The target was a DsrE family protein from Rhodospirillales.

Target sequence: MMRVMGITLADRSFERAHHAFVLAAGALALGREVVLFGGGLSVAALCRDWSSLDDVGLDQMFQSRGVAGFETLRSAIFELGGEVLACEAGMKASGLTQADLCPSVRICGVTTFLERTIDAQILSL

Starting minibinder sequence: SNPLFRDFLREFVKTYKESAKLGLDSEIAEDFQSLFLSMLQKYQNTVQEVKAAAGDKGPEEVEAILNKKIEKLFKDERKKLQKIVDKAIKRHNQ

Predicted structure:
Amino acid sequence: MMRVMGITLADRSFERAHHAFVLAAGALALGREVVLFGGGLSVAALCRDWSSLDDVGLDQMFQSRGVAGFETLRSAIFELGGEVLACEAGMKASGLTQADLCPSVRICGVTTFLERTIDAQILSL
Amino acid sequence: SNPLFRDFLREFVKTYKESAKLGLDSEIAEDFQSLFLSMLQKYQNTVQEVKAAAGDKGPEEVEAILNKKIEKLFKDERKKLQKIVDKAIKRHNQ
Repeated sequence: MMRVMGITLADRSFERAHHAFVLAAGALALGREVVLFGGGLSVAALCRDWSSLDDVGLDQMFQSRGVAGFETLRSAIFELGGEVLACEAGMKASGLTQADLCPSVRICGVTTFLERTIDAQILSL
Repeated sequence: SNPLFRDFLREFVKTYKESAKLGLDSEIAEDFQSLFLSMLQKYQNTVQEVKAAAGDKGPEEVEAILNKKIEKLFKDERKKLQKIVDKAIKRHNQ
């Protein structure tokens, strides 16, 4: 009934990743299926330790002004069953392995994302 | 991951989906969105408060304190959610 929402990220921007998580959590809250793909260096946003993102100090500023923080948004995505994928090439480029990722994140190639999002609404950030 | 948080999130989604069958105007749709986002912040604040107050308490005691506070939080959030549902039902019946 409702279209899948496919979301892609490509860089180390904290703010882009935070906004992608707002969109993903929001879509999941409305009952939509979400596939979130961290391409390129954006795999850093999918790690347990996300401190390598650019401008991570924005997280505290956002929270101080009533905006949900990075960790809380990610928790909601995982708990609502968002499908979160890390690009294999991005992991290699970053020197990261499965152990670095949040437990629910799957490593895959871009073709998995494309197959999962046939006829989906696509957002690229 | 906290099971009470997961249970509330799933309840929220179920409630929204049932209410959407009534046809939601933009005000009620915004009420649901605002509640969702504000609840995420309140949950985050509650977790941070418990961690800041933990001191040298053991992990079982910290978890018990957290769960008690989160139960109260979600009781309050469920009341707010029900008010939005009641509004949606009232407008549907007009």

All structures and binding effects described here were predicted, and none was measured.

The first step put arginine in place of Leu40, which sat in the binder's second helix against target Ala68 and Thr72. In this mutant, predicted target binding was greatly diminished, and the starting design remained the template. No reliable bound arrangement emerged, probably because a long, charged side chain was hard to bury where leucine had fitted.

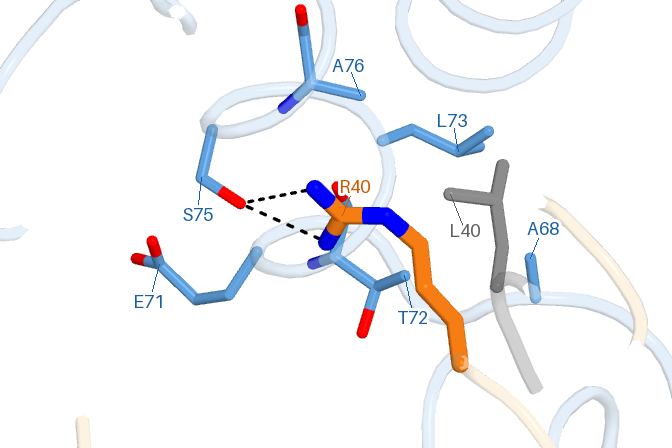
Arginine (orange) in place of binder Leu40 (gray), with target residues including Ala68, Thr72 and Ala76 in blue. In every panel, a dashed line is a polar contact in that particular model; only those that persist from model to model count as bonds in the text.

The next step changed the binder's first helix, with phenylalanine in place of Leu9 and leucine in place of Phe12. Leu9 had touched target Ala76, Glu79 and Leu80, and Phe12 target Ala29. With both substitutions, predicted affinity fell sharply, and neither was kept. The complex could not be modelled with confidence. Both positions stayed hydrophobic, suggesting that shape mattered at one or both.

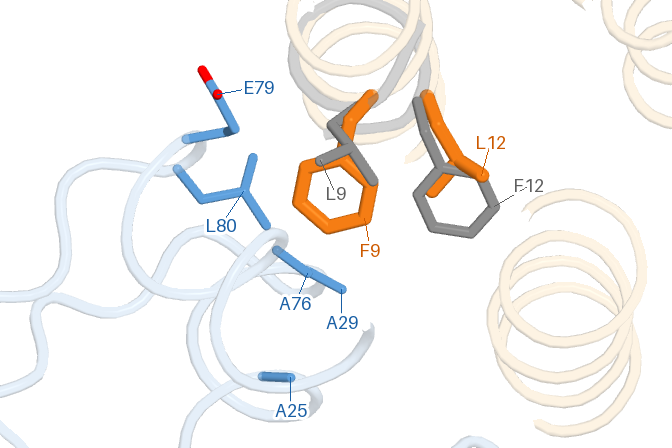
Phenylalanine in place of binder Leu9 and leucine in place of Phe12, overlaid on the template's pose near target Ala29, Ala76 and Leu80.

Threonine went in place of Gln44, a second-helix residue that lay against target Gln63 and Thr72 and hydrogen-bonded to both and to the Gly69 backbone. The short version: likely better binding, and this became the template. Thr44 kept the bonds to target Gly69 and Thr72 and touched Gln63 and Ala68, while binder Gln41 and Gln48 gained contacts. The shorter polar side chain may have let its neighbours settle closer.

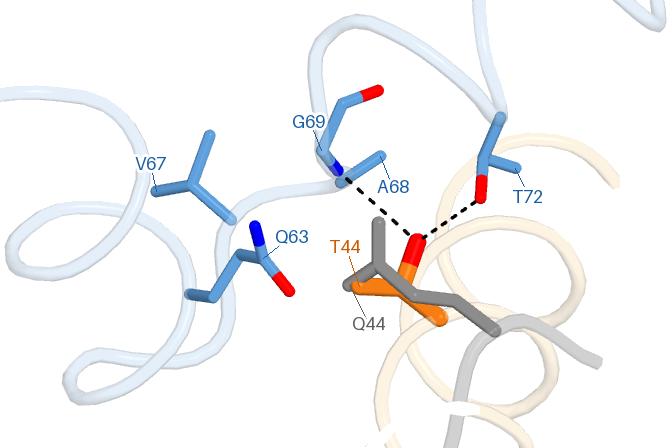
Threonine in place of binder Gln44, with target Gln63, Ala68, Gly69 and Thr72.

Valine was then tried in place of binder Leu40, which in this template rested on target Thr72. The mutant's predicted binding was much diminished, and it was dropped. It had no dependable placement on the target. Valine is shorter than leucine and less suited to helices, and either property could have been responsible.

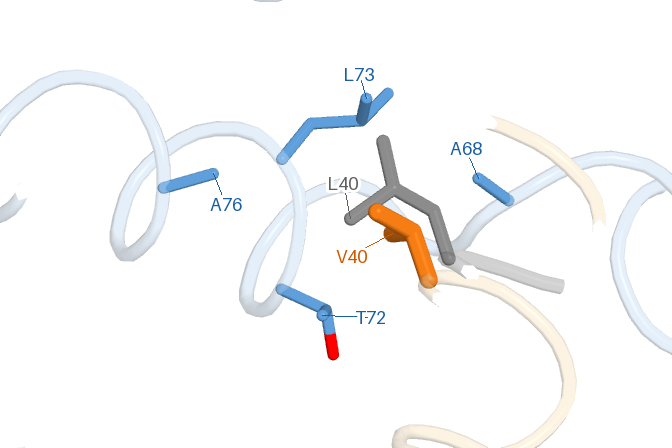
Valine in place of binder Leu40, with target Ala68, Thr72, Leu73 and Ala76.

Phenylalanine went in place of Leu37, a second-helix residue with no consistent target contact. With this substitution, the binder's computed affinity rose, and Phe37 was carried forward. The ring reached target Val22 and Gly26, although binder Ser1 and Gln41 lost some contacts. Glycine has no side chain, so Gly26 probably left a hollow that the larger ring could cover.

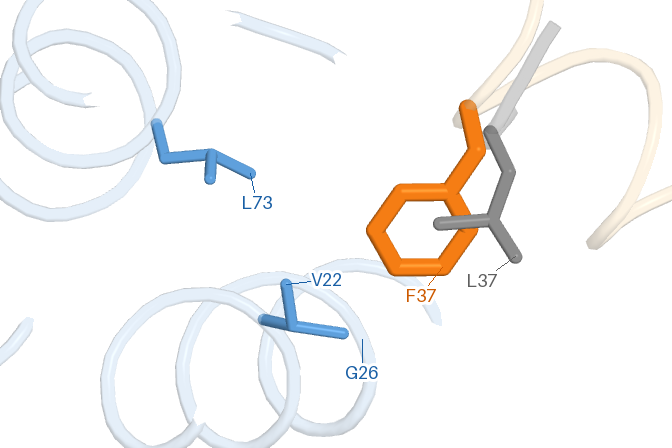
Phenylalanine in place of binder Leu37, with target Val22, Gly26 and Leu73.

Valine in place of binder Leu40 was tried again on the Phe37 template, where the leucine still touched target Thr72. In short, binding was predicted to be far worse, and leucine stayed. This time Val40 was modelled against target Ala68 and Thr72, and binder Ser1 and Phe5 gained contacts. The contacts therefore did not explain the loss.

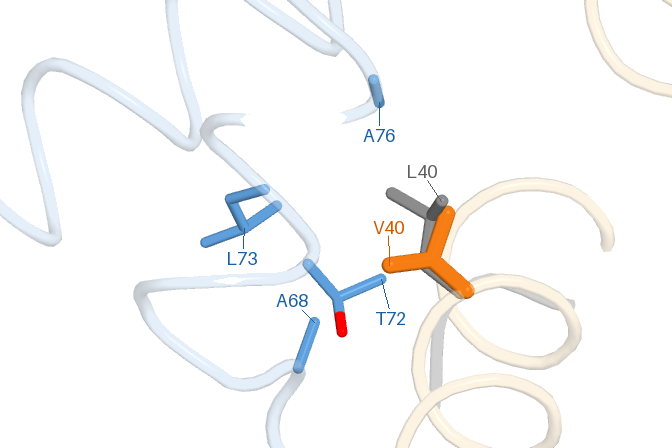
Valine in place of binder Leu40, beside target Ala68, Thr72, Leu73 and Ala76.

Serine went in place of Asn45, which only grazed target Gln63 from the second helix. Predicted target binding was essentially preserved in this mutant, and the template was unchanged. Ser45 made no lasting contact, while binder Gln41 picked up target Val67 and binder Gln48 a hydrogen bond to target Gln63. Position 45 appeared to be peripheral.

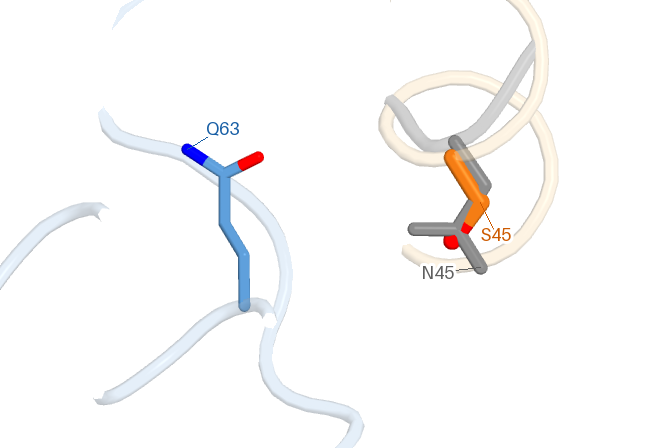
Serine in place of binder Asn45, with target Gln63.

The following step put tyrosine in place of Phe36, a second-helix residue nestled among target Ala25, Ala29 and Leu80. With tyrosine, predicted affinity fell, so phenylalanine was retained. Tyr36 still touched both alanines and added a hydrogen bond to the Ala25 backbone, but lost Leu80. The new bond probably did not repay that loss and the cost of burying a hydroxyl in a nonpolar patch.

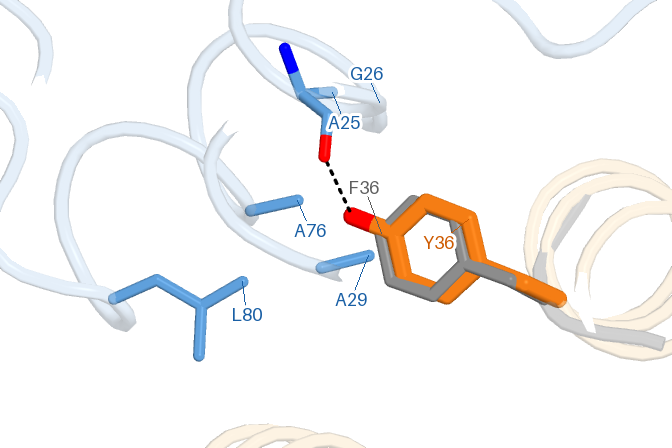
Tyrosine in place of binder Phe36, with target Ala25, Ala29 and Leu80.

Leucine in place of Val13, in the first helix, was paired with valine in place of Phe37, in the second. Val13 had touched target Ala29 and Leu80, and Phe37 target Val22 and Gly26. The short version for the pair: much worse predicted binding, and both were discarded. Leu13 held only Leu80 and Val37 no longer engaged the target, though binder Gln41 and Gln48 gained contacts. Lost hydrophobic packing at either site could have caused the drop.

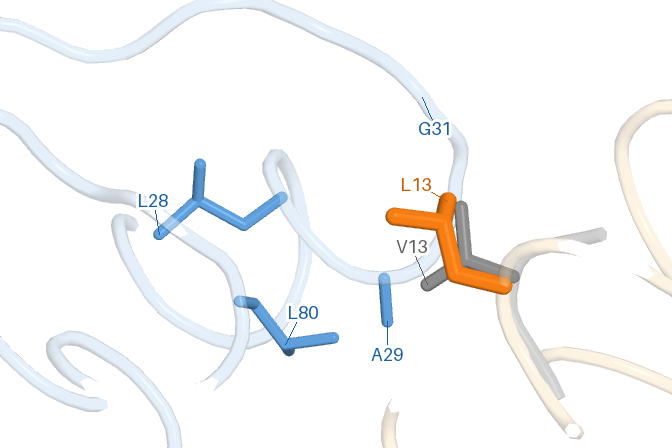
Leucine in place of binder Val13, with target Leu28, Ala29, Gly31 and Leu80.

In the second helix, leucine went in place of Gln33 and glutamine returned in place of Thr44. Gln33 had made no stable target contact, while Thr44 touched target Gln63 and hydrogen-bonded to Thr72 and the Gly69 backbone. With the two substitutions, modelled affinity rose, giving a new template. Leu33 covered target Gly26 and Leu30. Gln44 kept threonine's bonds, added one to the target Val67 backbone and lay against Gln63, Ala68 and Thr72. Binder Leu40 also reached target Ala76, and binder Gln48 bonded to Gln63. Neither substitution could be credited alone, particularly as threonine had outperformed glutamine in an earlier background.

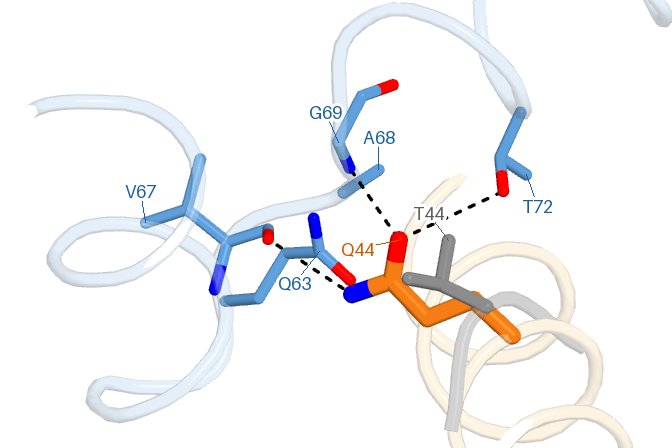
Glutamine in place of binder Thr44, with target Gln63, Val67, Gly69 and Thr72.

Along the same helix came histidine in place of Gln41, which touched target Gly66, and asparagine in place of Gln48, which hydrogen-bonded to target Gln63. In this double mutant, expected binding was roughly preserved, and the template stood. His41 bonded to the Gln63 backbone and spread over target Gly66, Val67 and Ala68, and Asn48 kept the bond to Gln63. Binder Gln44 gained packing against target Gly69 but lost Val67 and Ala68, so gains and losses may have cancelled.

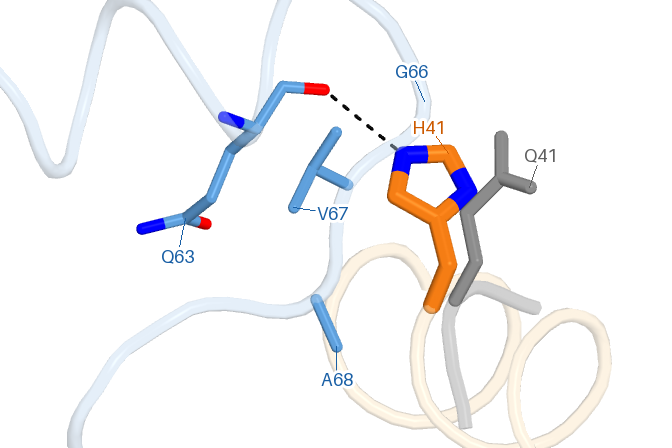
Histidine in place of binder Gln41, with target Gln63, Gly66, Val67 and Ala68.

Alanine went in place of both binder Leu33, which lay on target Gly26 and Leu30, and binder Gln41, which met target Gly66. With both trimmed, predicted affinity stayed about where it was, and the alanines were not adopted. Ala33 just brushed Leu30, and Ala41 skimmed target Gly66 and Ala68. Neither longer side chain seemed essential, although alanine's preference for helices may have offset the lost packing.

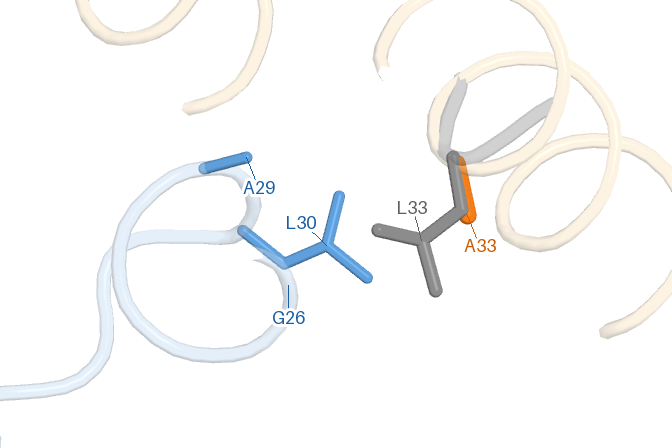
Alanine in place of binder Leu33, with target Gly26, Ala29 and Leu30.

Proline was put in place of binder Leu40, by now in contact with target Thr72 and Ala76. The short version: binding was expected to be far worse, and proline was rejected. No trustworthy complex was obtained. Proline lacks a backbone amide hydrogen and probably distorted the second helix, besides removing leucine's packing.

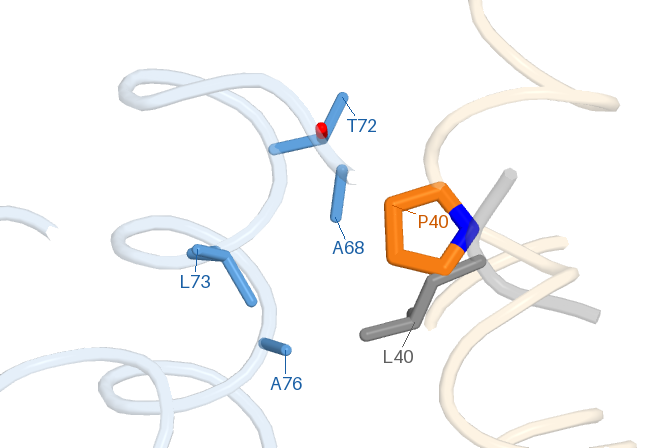
Proline in place of binder Leu40, with target Ala68, Thr72, Leu73 and Ala76.

Valine in place of binder Gln41 came together with leucine in place of Ile70, in the binder's third helix. Gln41 had touched target Gly66, and Ile70 had no regular target contact. Predicted binding was enhanced in this mutant, which became the template. Val41 lay across the target loop at Gly66, Val67 and Ala68, while Leu70 stayed off the interface. Broader loop packing was a plausible cause, but an effect of Leu70 on the binder's fold could not be excluded.

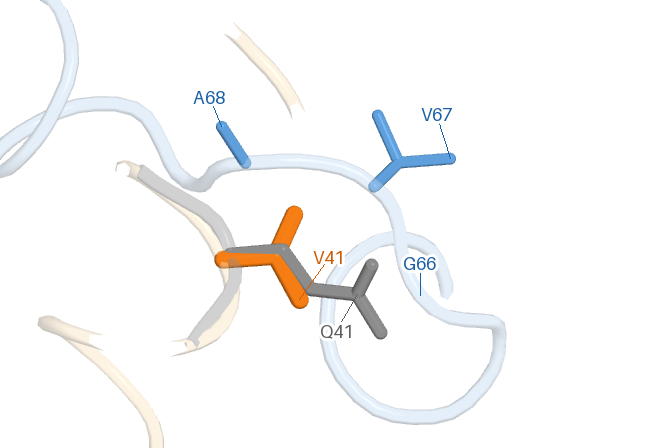
Valine in place of binder Gln41, with target Gly66, Val67 and Ala68.

Phenylalanine went in place of binder Val13, which sat against target Ala29 and Leu80. With the ring there, computed affinity fell, and valine was kept. Phe13 touched only Leu80, and binder Phe5, Leu9 and Lys17 lost target Ala76, Leu80 and Gly31, respectively. The extra bulk may have pushed the first helix away from the target.

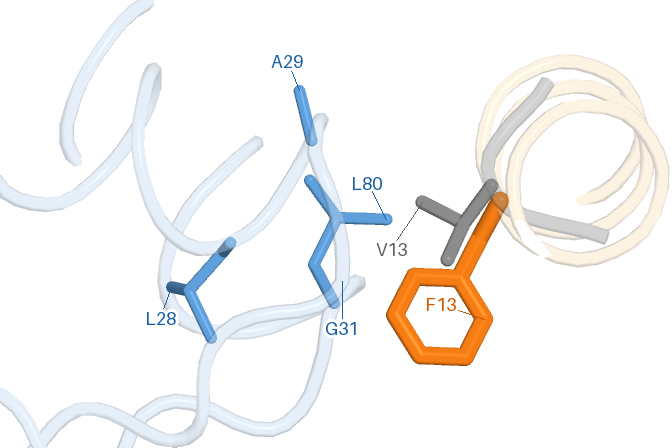
Phenylalanine in place of binder Val13, with target Leu28, Ala29, Gly31 and Leu80.

Glycine went in place of Arg10, a first-helix residue in faint contact with target Glu79 and Leu80. In brief: likely no change in binding, and the template was retained. Gly10 made no persistent contact, and binder Val13 lost target Leu80. The arginine apparently contributed little, despite the nearby negative charge.

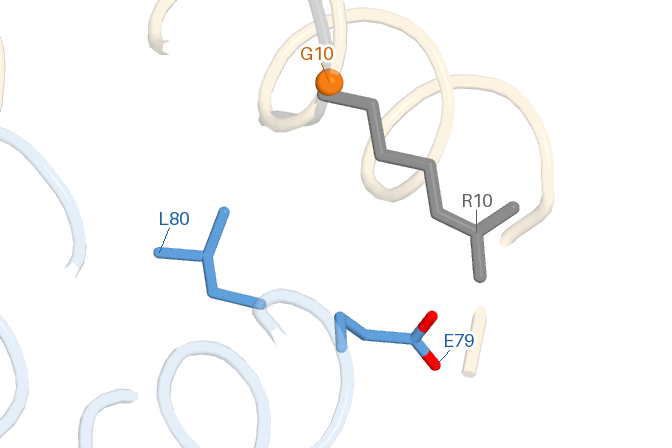
Glycine in place of binder Arg10, with target Glu79 and Leu80.

The best design overall came from the fourteenth step. Relative to the start, it had leucine in place of Gln33, phenylalanine in place of Leu37, valine in place of Gln41 and leucine in place of Ile70. It was predicted to bind far better than the starting design, and its interface was modelled with confidence.

Final sequence: SNPLFRDFLREFVKTYKESAKLGLDSEIAEDFLSLFFSMLVKYQNTVQEVKAAAGDKGPEEVEAILNKKLEKLFKDERKKLQKIVDKAIKRHNQ

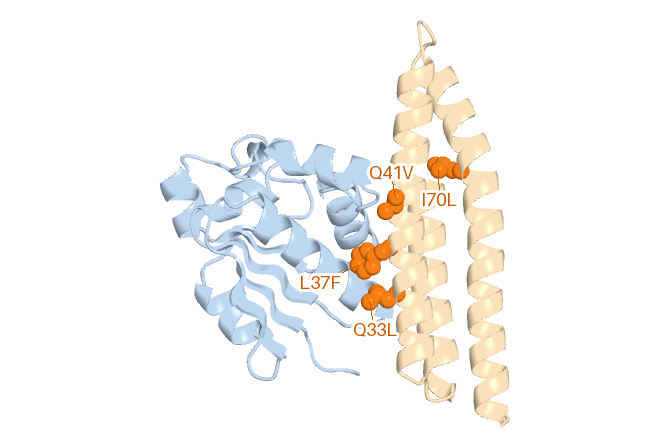
The final complex, with the target pale blue, the binder pale orange and side chains that differ from the start as orange spheres.

The predictions favored a largely hydrophobic face, built from two binder helices, over the target's alanine- and leucine-rich surface. On the binder's second helix, they called for leucine at 40 against target Thr72 and Ala76, phenylalanine at 36 against Ala25, Ala29 and Leu80, and phenylalanine at 37 over Val22, Gly26 and Leu73. On the first helix, they favored compact valine at 13 and keeping Leu9 and Phe12, which were tested only together.

Near the target's loop, the favored designs had a neutral hydrogen-bonding side chain at binder position 44, either glutamine or threonine, reaching target Thr72 and the Gly69 backbone. Binder Leu33 and Val41 extended the nonpolar packing, though each arrived with another substitution, while positions 10 and 45 tolerated smaller residues. The predictions argued against arginine, valine or proline at 40, a hydroxyl on the ring at 36, and a bulky aromatic side chain at 13.